Designing a minibinder against a bacterial WYL domain-containing protein

A surface that mixes greasy side chains, exposed backbone and scattered charges poses a chemical problem. A binder gains by burying nonpolar groups, but any polar group it strips of water needs a new partner. The site on this bacterial WYL domain-containing protein presented such a mixture, spread over helices, strands and loops. Every structure and every effect on binding described here was predicted by computation, and none was measured.

Target sequence: MGGGGSGEERAQALVLRDVAEQGYTVHARITVDAPADEVLARINPTVGVVERVDDDHCVLVTGADSVHTIAAYIGMLGMDFHVTDPPELVAALELMAARYLRALPTHRP

Starting binder, 63 residues: GPADKKRLYKAANLGKILIMNSKARGEKISKQEIKDALAKEFGVNDEEFEMLYPILYEYYAKQ

The two are predicted to dock like this:
């Protein structure tokens, strides 16, 4: 088979197998009230894995170095969604919603 | 250094995403398509890709 270095190759393989979870500091699972294909068509390929739940629901599994980046990913969907964790993402979404409401032109205080 | 490791971790995550989403669509993504995406998004060179791809194939592409 390939020459030597099997211990070294194994160590690199172990590091890289953990890669999806070690590259980014924040991870989230977002339930989306839309078919998986619709979500896949809407997002940039770098955003995350879309796991089908049924004909009308899926889960977006994503990671980033900031909750604000994940909130932006969610914002580009244009679909109803549900998030319960992590708490810092929920908080970021709440702040973002408040900012959007304050930005509306005619009925703002 | 640590920044290079972090870049490679993120590149491998993109490889995972591309493979898993293509399988969910019933589509076959090629090795070259993955290579091109990793190069474009994270500057993965040929040597780095040949290190990454066998692992991506083994854990995400192989059925």
């Amino acid at each position: 088979m390939g020459g030597g270095g099997s211990g070294e190759e194994r160590a690199q393989a172990l590091v890289l197998r953990d890669v999806a979870e070690q590259g980014y500091t924040v991870h989230a699972r977002i339930t989306v009230d839309a078919p998986a294909d619709e979500v896949l068509a809407r997002i940039n390929p770098t955003v995350g894995v879309v796991e089908r739940v049924d004909d009308d629901h899926c889960v977006l599994v994503t990671g980033a170095d900031s909750v604000h980046t994940i909130a932006a990913y969610i914002g580009m969907l244009g679909m109803d969604f549900h998030v319960t964790d992590p708490p810092e993402l929920v908080a970021a979404l709440e702040l973002m919603a408040a900012r959007y409401l304050r930005a509306l032109p005619t009925h703002r205080p | 250094g640590p920044a290079d490791k972090k870049r490679l971790y993120k590149a491998a995550n993109l490889g995972k995403i591309l493979i898993m989403n293509s399988k969910a669509r019933g589509e076959k993504i090629s090795k070259q398509e993955i290579k091109d995406a990793l190069a474009k998004e994270f500057g993965v060179n040929d040597e780095e890709f040949e290190m990454l791809y066998p692992i991506l194939y083994e854990y995400y592409a192989k059925q």

In the starting model, the binder's first helix made most of the contacts. Its K6, Y9 and K10 gathered around target G23, while its I17, M20 and N21 lay along target G48 to V50. The second helix reached target T46, and the third touched target L16 and R17. Each round mutated the best design so far and was compared with it. Mutations always refer to the binder.

Round 1 combined K6S and Y9I, and computed binding went down sharply. Both positions lay in the first helix, where K6 had rested against target G23 and Y9 against target V15, Q22 and G23. The variant could not be placed reliably on the target. Shorter side chains may have left that surface uncovered, but the blame could not be divided between them.

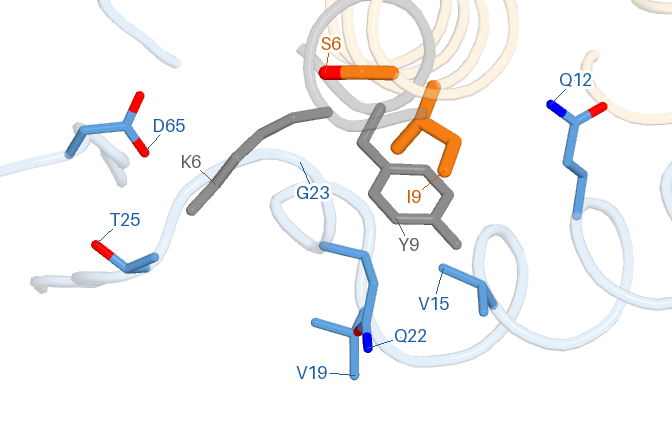
K6S and Y9I near target V15, Q22 and G23, with old side chains in gray, new ones in orange and target residues in blue. In every panel, a dashed line is a polar contact in that particular model; the text counts only contacts that most of the models share.

Round 2 paired A24L with Y59L, for a large predicted gain. In the first helix, A24 had only grazed target V50, whereas leucine packed against target A36 and V50. In the third helix, position 59 lost its contact with target R17. Binder Y9 also gained packing and a backbone hydrogen bond with target L14. Added nonpolar burial at 24 was a plausible cause, though neither mutation was tested alone. Both were carried forward.

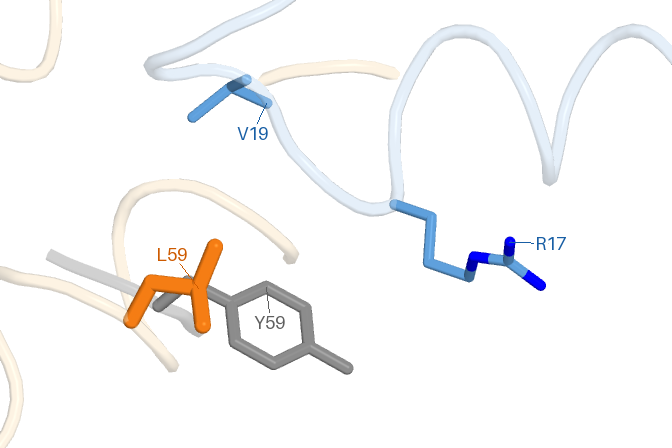
Y59L with target R17 and V19.

In round 3, N21L with L24E was predicted to be very harmful. N21 had touched target L40 and hydrogen-bonded to the backbone of target G48 and V50, which a leucine side chain cannot do. Glutamate, meanwhile, put a charge where L24 had met nonpolar target A36 and V50. Either could have explained why no dependable pose emerged.

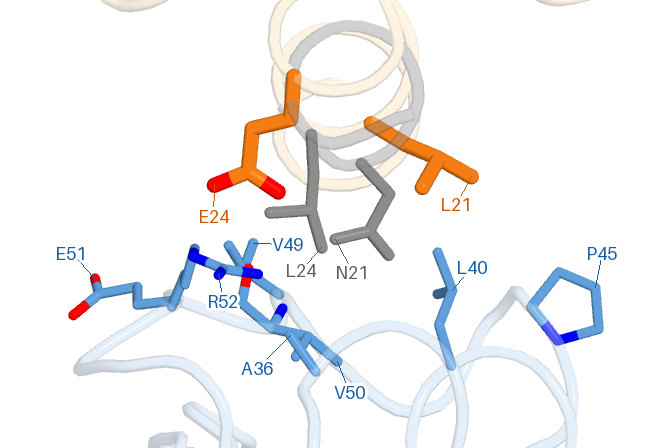
N21L and L24E overlaid on the earlier pose, with target A36, L40, V49 and V50.

Round 4 introduced L8P, which was computed to be strongly unfavorable. L8 had only brushed target V15, and proline made no lasting contact. Binder Y9 lost its hold on target L14 and picked up target V19. Proline lacks the backbone NH that a helix relies on, so the cost probably came from distorting the first helix.

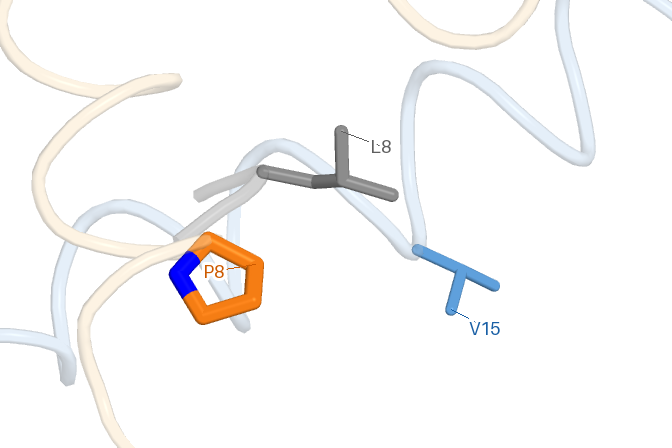
L8P beside target V15.

K6Q, in round 5, was predicted to be harmless, with no clear gain either. Lysine had skimmed target G23 and T25, and glutamine skimmed only G23. Binder Y9 lost its hydrogen bond to target L14 and its packing on target Q22 at no evident cost. The charge at this peripheral position appeared dispensable, but the best design so far kept K6.

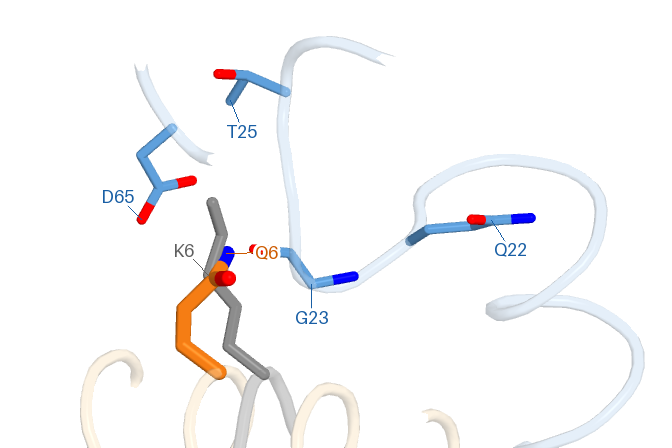
K6Q near target G23 and T25.

Round 6 brought Y9N together with A12Y, and the result was far inferior by the score. Y9 had spread across target L14, V15, Q22 and G23. Asparagine instead touched target V19 and G23 and hydrogen-bonded to the backbone of target D18 and V19. Tyrosine at 12 reached target L16, where alanine had made no stable contact, and binder K5 formed a salt bridge with target D18. These additions may not have repaid the loss of the broad ring at 9, or tyrosine may have been too bulky at 12.

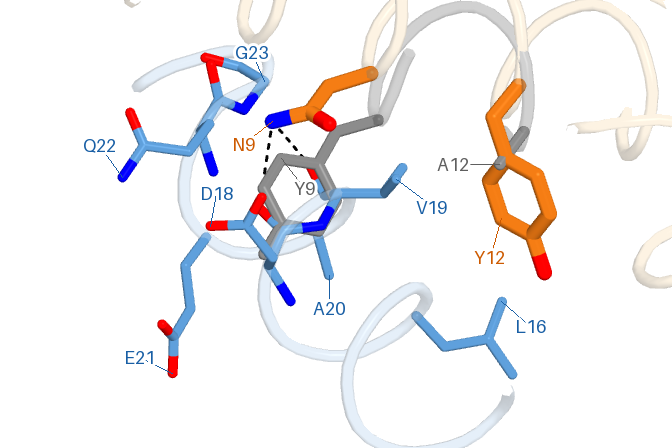
Y9N and A12Y among target L16, D18, V19, Q22 and G23.

Round 7 tried M20W and gave a large predicted loss. Methionine had lain against target V49, but tryptophan met target H27, A28, R29 and V61. The binder shifted, and its Y9 came away from target L14 and Q22. The rigid ring system apparently could not fit where a flexible chain had, so touching more residues did not mean fitting better.

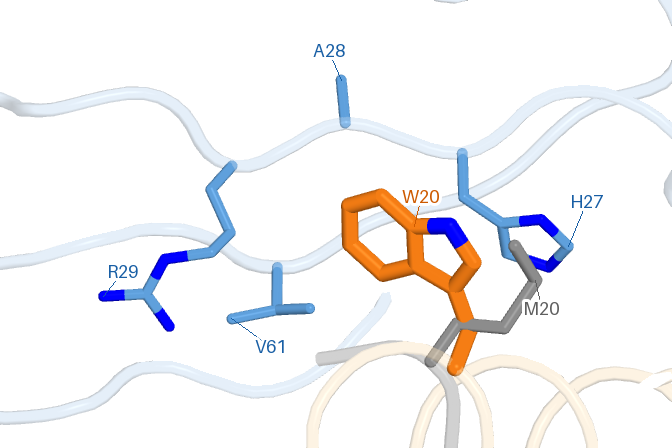
M20W with target H27, A28, R29 and V61, the old binder overlaid on the new pose.

With L14R in round 8, computed binding fell steeply. The binder's L14 had packed against T46 in a target loop, and the arginine variant had no trustworthy pose. A long, charged side chain probably suited this close contact poorly, and it may also have disturbed the binder's own packing.

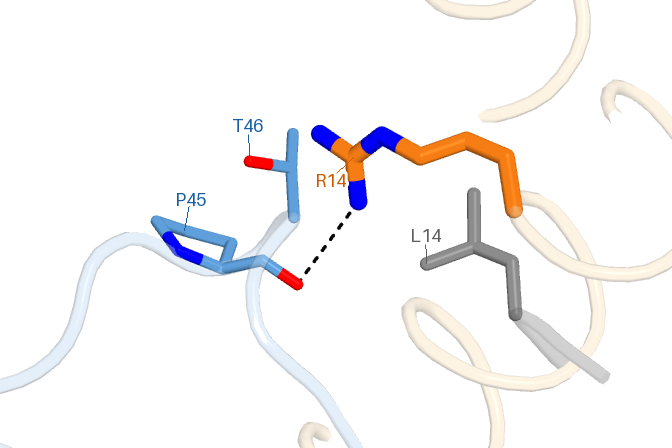
L14R beside target P45 and T46.

Round 9 combined L24I and R25E, which were computed to be highly unfavorable together. Isoleucine kept target A36 and V50 and added target L40, while glutamate touched target L40 as arginine had. Binder Y9 traded target L14 for V19. These contacts did little to explain the loss. The reversed charge was one candidate, and another was isoleucine's branching next to the backbone, which suits a helix less well.

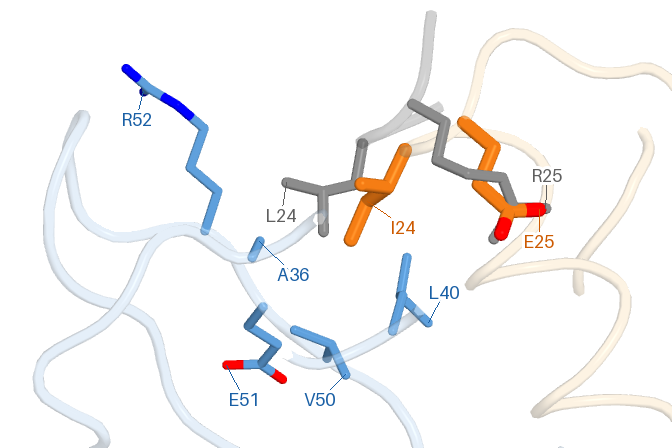
L24I and R25E near target A36, L40 and V50.

K10A, in round 10, was predicted to be severely harmful. Lysine had done two jobs: its chain lay against target G23 and Y24, and its charged tip formed a salt bridge with target D65. Alanine was too short for that reach and had no charge, which likely explained why the variant could not be docked with confidence.

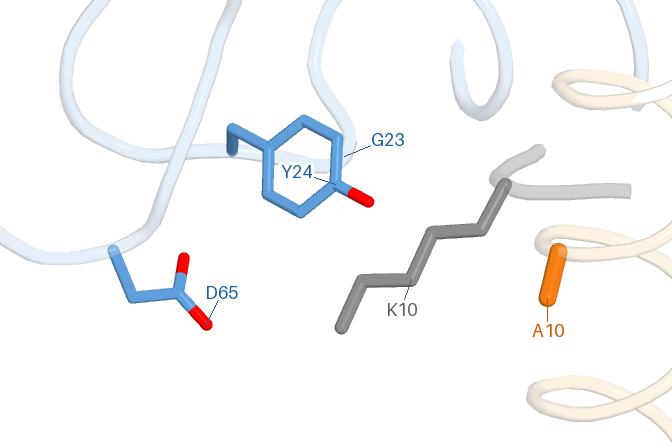
K10A with target G23, Y24 and D65.

Round 11 made A12L, and computed binding went up. Alanine had held no consistent contact, whereas leucine packed on V19 in a target helix. The pose shifted, and binder Y9 left target L14 to join the packing on V19. A medium-sized hydrophobic side chain seemed to cover a nonpolar spot that alanine could not. The mutation became part of the best design so far.

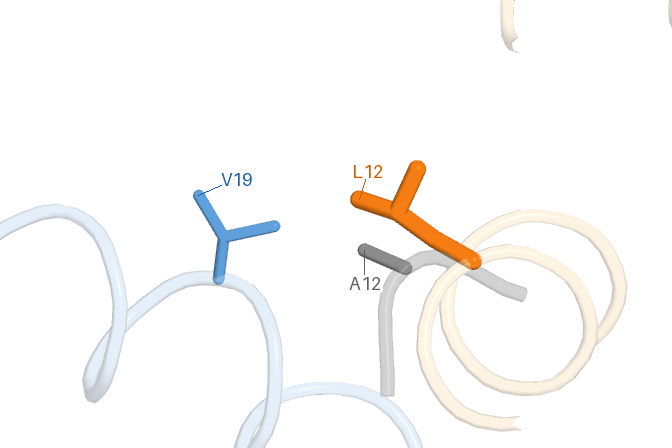
A12L beside target V19.

Round 12 tested K10V, for a large predicted loss. As with alanine, the model found no convincing pose to replace the one in which lysine met target G23, Y24 and D65. Valine's extra nonpolar bulk was no substitute, suggesting that this position needed length, positive charge or both.

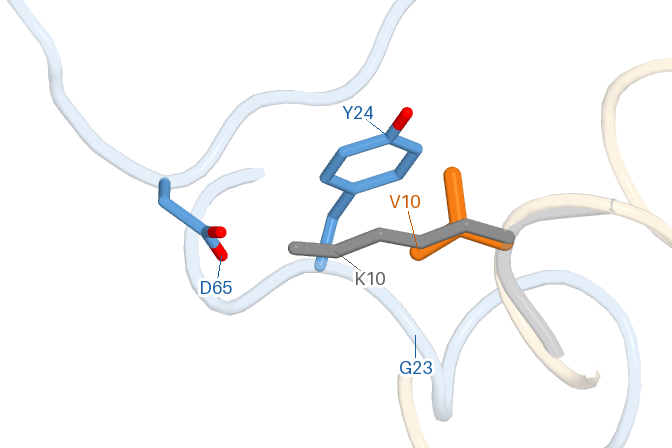
K10V overlaid on the earlier pose, with target G23, Y24 and D65.

In round 13, M20K with L24V was much inferior by the score. Lysine packed on target V49 just as methionine had. L24, which in the current pose touched target V50 and R52, gave way to a shorter valine that touched only target L40. The visible change was therefore at 24, although this round could not exclude a cost from the new charge at 20.

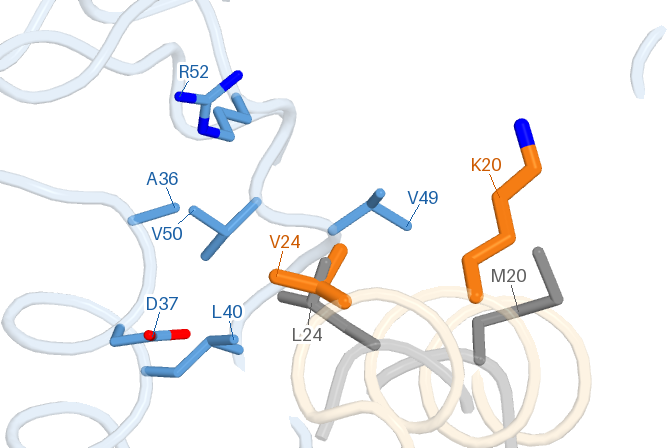
M20K and L24V near target L40, V49, V50 and R52.

I17Y, in round 14, sent computed binding far down. Isoleucine had fitted against target G48 and V49, while tyrosine lay along the target loop at T46, V47 and G48. Binder Y9 lost its packing and hydrogen bond with target Q22, and binder L12 lost target V19. Despite new contacts elsewhere, including binder N21 with target V49, the larger ring seemed to unsettle the helix's fit.

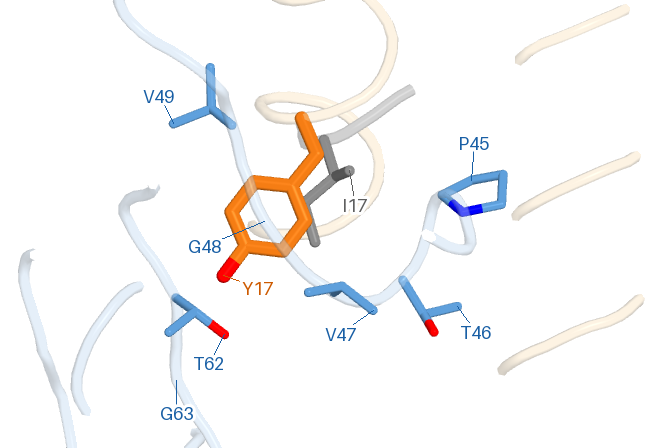
I17Y with target T46, V47, G48 and V49.

Round 15 tried N21W, which was predicted to be very harmful, and the variant had no reliable pose. Asparagine's small amide can both donate and accept hydrogen bonds, a good match for the exposed backbone of target G48 and V50. Tryptophan could not reproduce that arrangement and probably crowded the space near target L40. This single mutation showed that a change at 21 alone could undo the modelled complex.

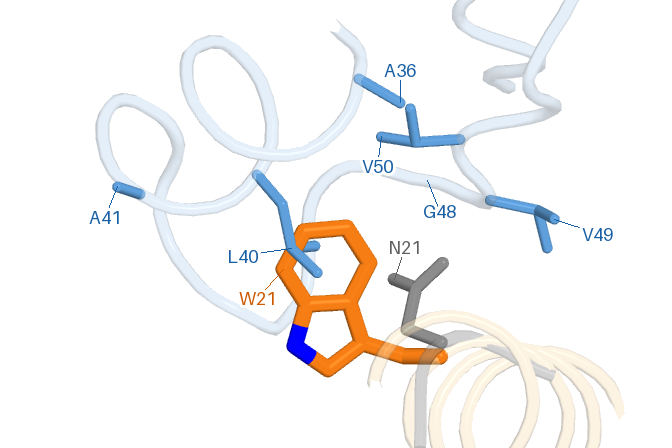
N21W overlaid on the earlier pose, with target L40, G48, V49 and V50.

Round 16 joined K6L to N21L, and the pair was computed to be strongly unfavorable. The pose again became uncertain. K6 had touched only target G23, whereas N21 had supplied the hydrogen bonds to target G48 and V50. Since every replacement of N21 had ended this way, its loss was the likelier cause, though K6L was not tested separately.

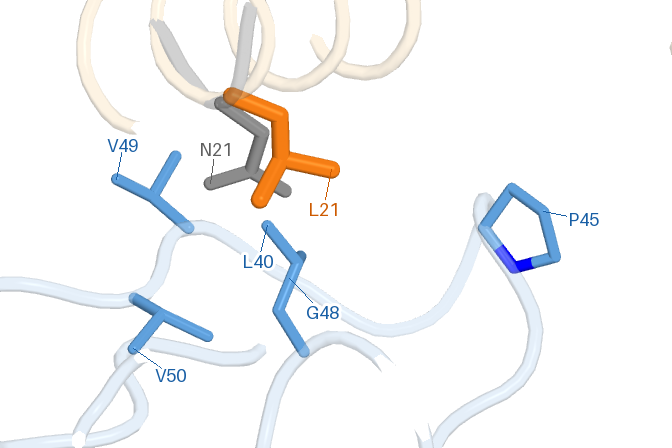
N21L overlaid on the earlier pose, with target L40, G48 and V50.

D4E with L24V, in round 17, gave a plain predicted loss. Neither acidic residue at 4, early in the first helix, stayed in contact with the target. Valine at 24 again exchanged target V50 and R52 for L40, and binder L12 slipped off target V19. Two losses sharing L24V pointed toward leucine's longer reach being useful, although valine was never tried alone.

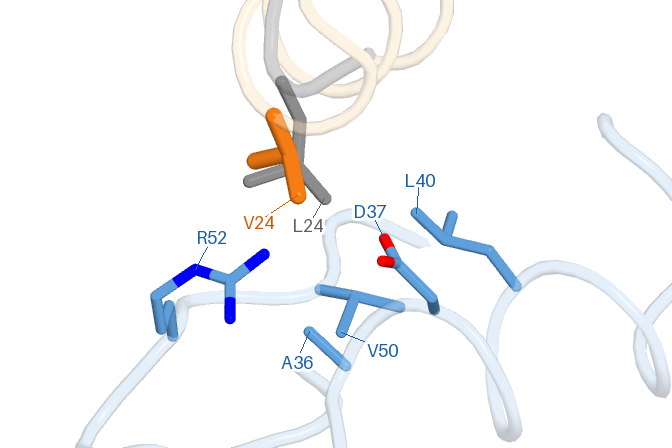
L24V near target L40, V50 and R52.

Round 18 combined N13Y and M20K, and the variant was superior by the score. Asparagine at 13 had only grazed target A20 and Y24. Tyrosine packed against target A20, E21, Y24, H27 and G63 and hydrogen-bonded to the backbone of G63. Lysine at 20 kept the contact with target V49, while binder Y9 gained target G23 and binder L24 lost target R52. Tyrosine's pairing of a broad ring with a polar tip probably drove the gain, but it was not isolated. Both mutations were kept.

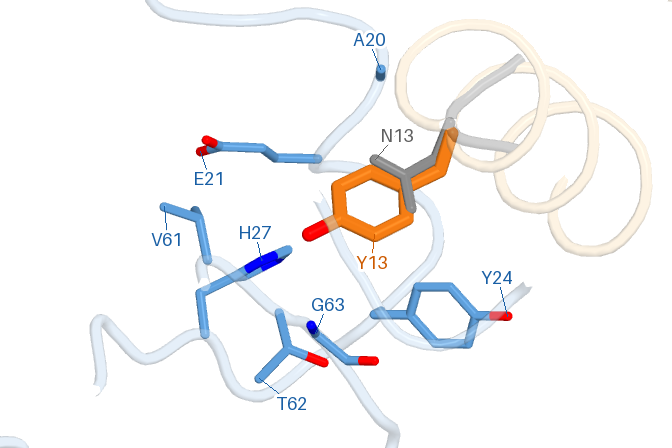
N13Y among target A20, E21, Y24, H27 and G63.

That variant was the best design overall. It carried A12L, N13Y, M20K, A24L and Y59L, had a confidently modelled interface, and was far superior to the start by the score.

Final binder: GPADKKRLYKALYLGKILIKNSKLRGEKISKQEIKDALAKEFGVNDEEFEMLYPILYELYAKQ

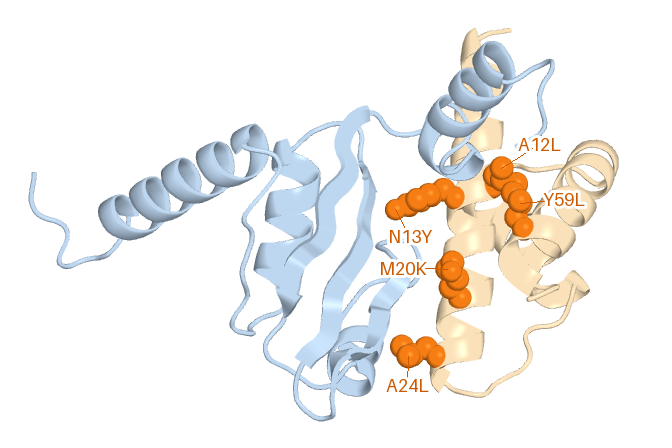
The final complex, with the target in pale blue, the binder in pale orange and the side chains that differed from the start as orange spheres.

The predictions favored a binder whose first helix carried the interface, with polar groups placed where the target offered partners. Binder K10 supplied a long, positive side chain for target D65, and binder N21 a small amide for the backbone of target G48 and V50. Between them, the favored binder had leucine at 12 against target V19, leucine at 14 against target T46, and isoleucine at 17 against target G48 and V49.

With less certainty, because the evidence came from paired mutations, the predictions favored tyrosine at 9 over target Q22 and G23, tyrosine at 13 reaching target G63, and leucine at 24 on target V50. Position 20 appeared to need a flexible chain along target V49, either methionine or lysine, and position 6 tolerated glutamine. The changes to avoid, by these predictions, were proline within the first helix, short side chains at 10, arginine at 14, bulky rings at 17, 20 or 21, and probably any replacement of N21 that gave up its hydrogen bonds to the target backbone.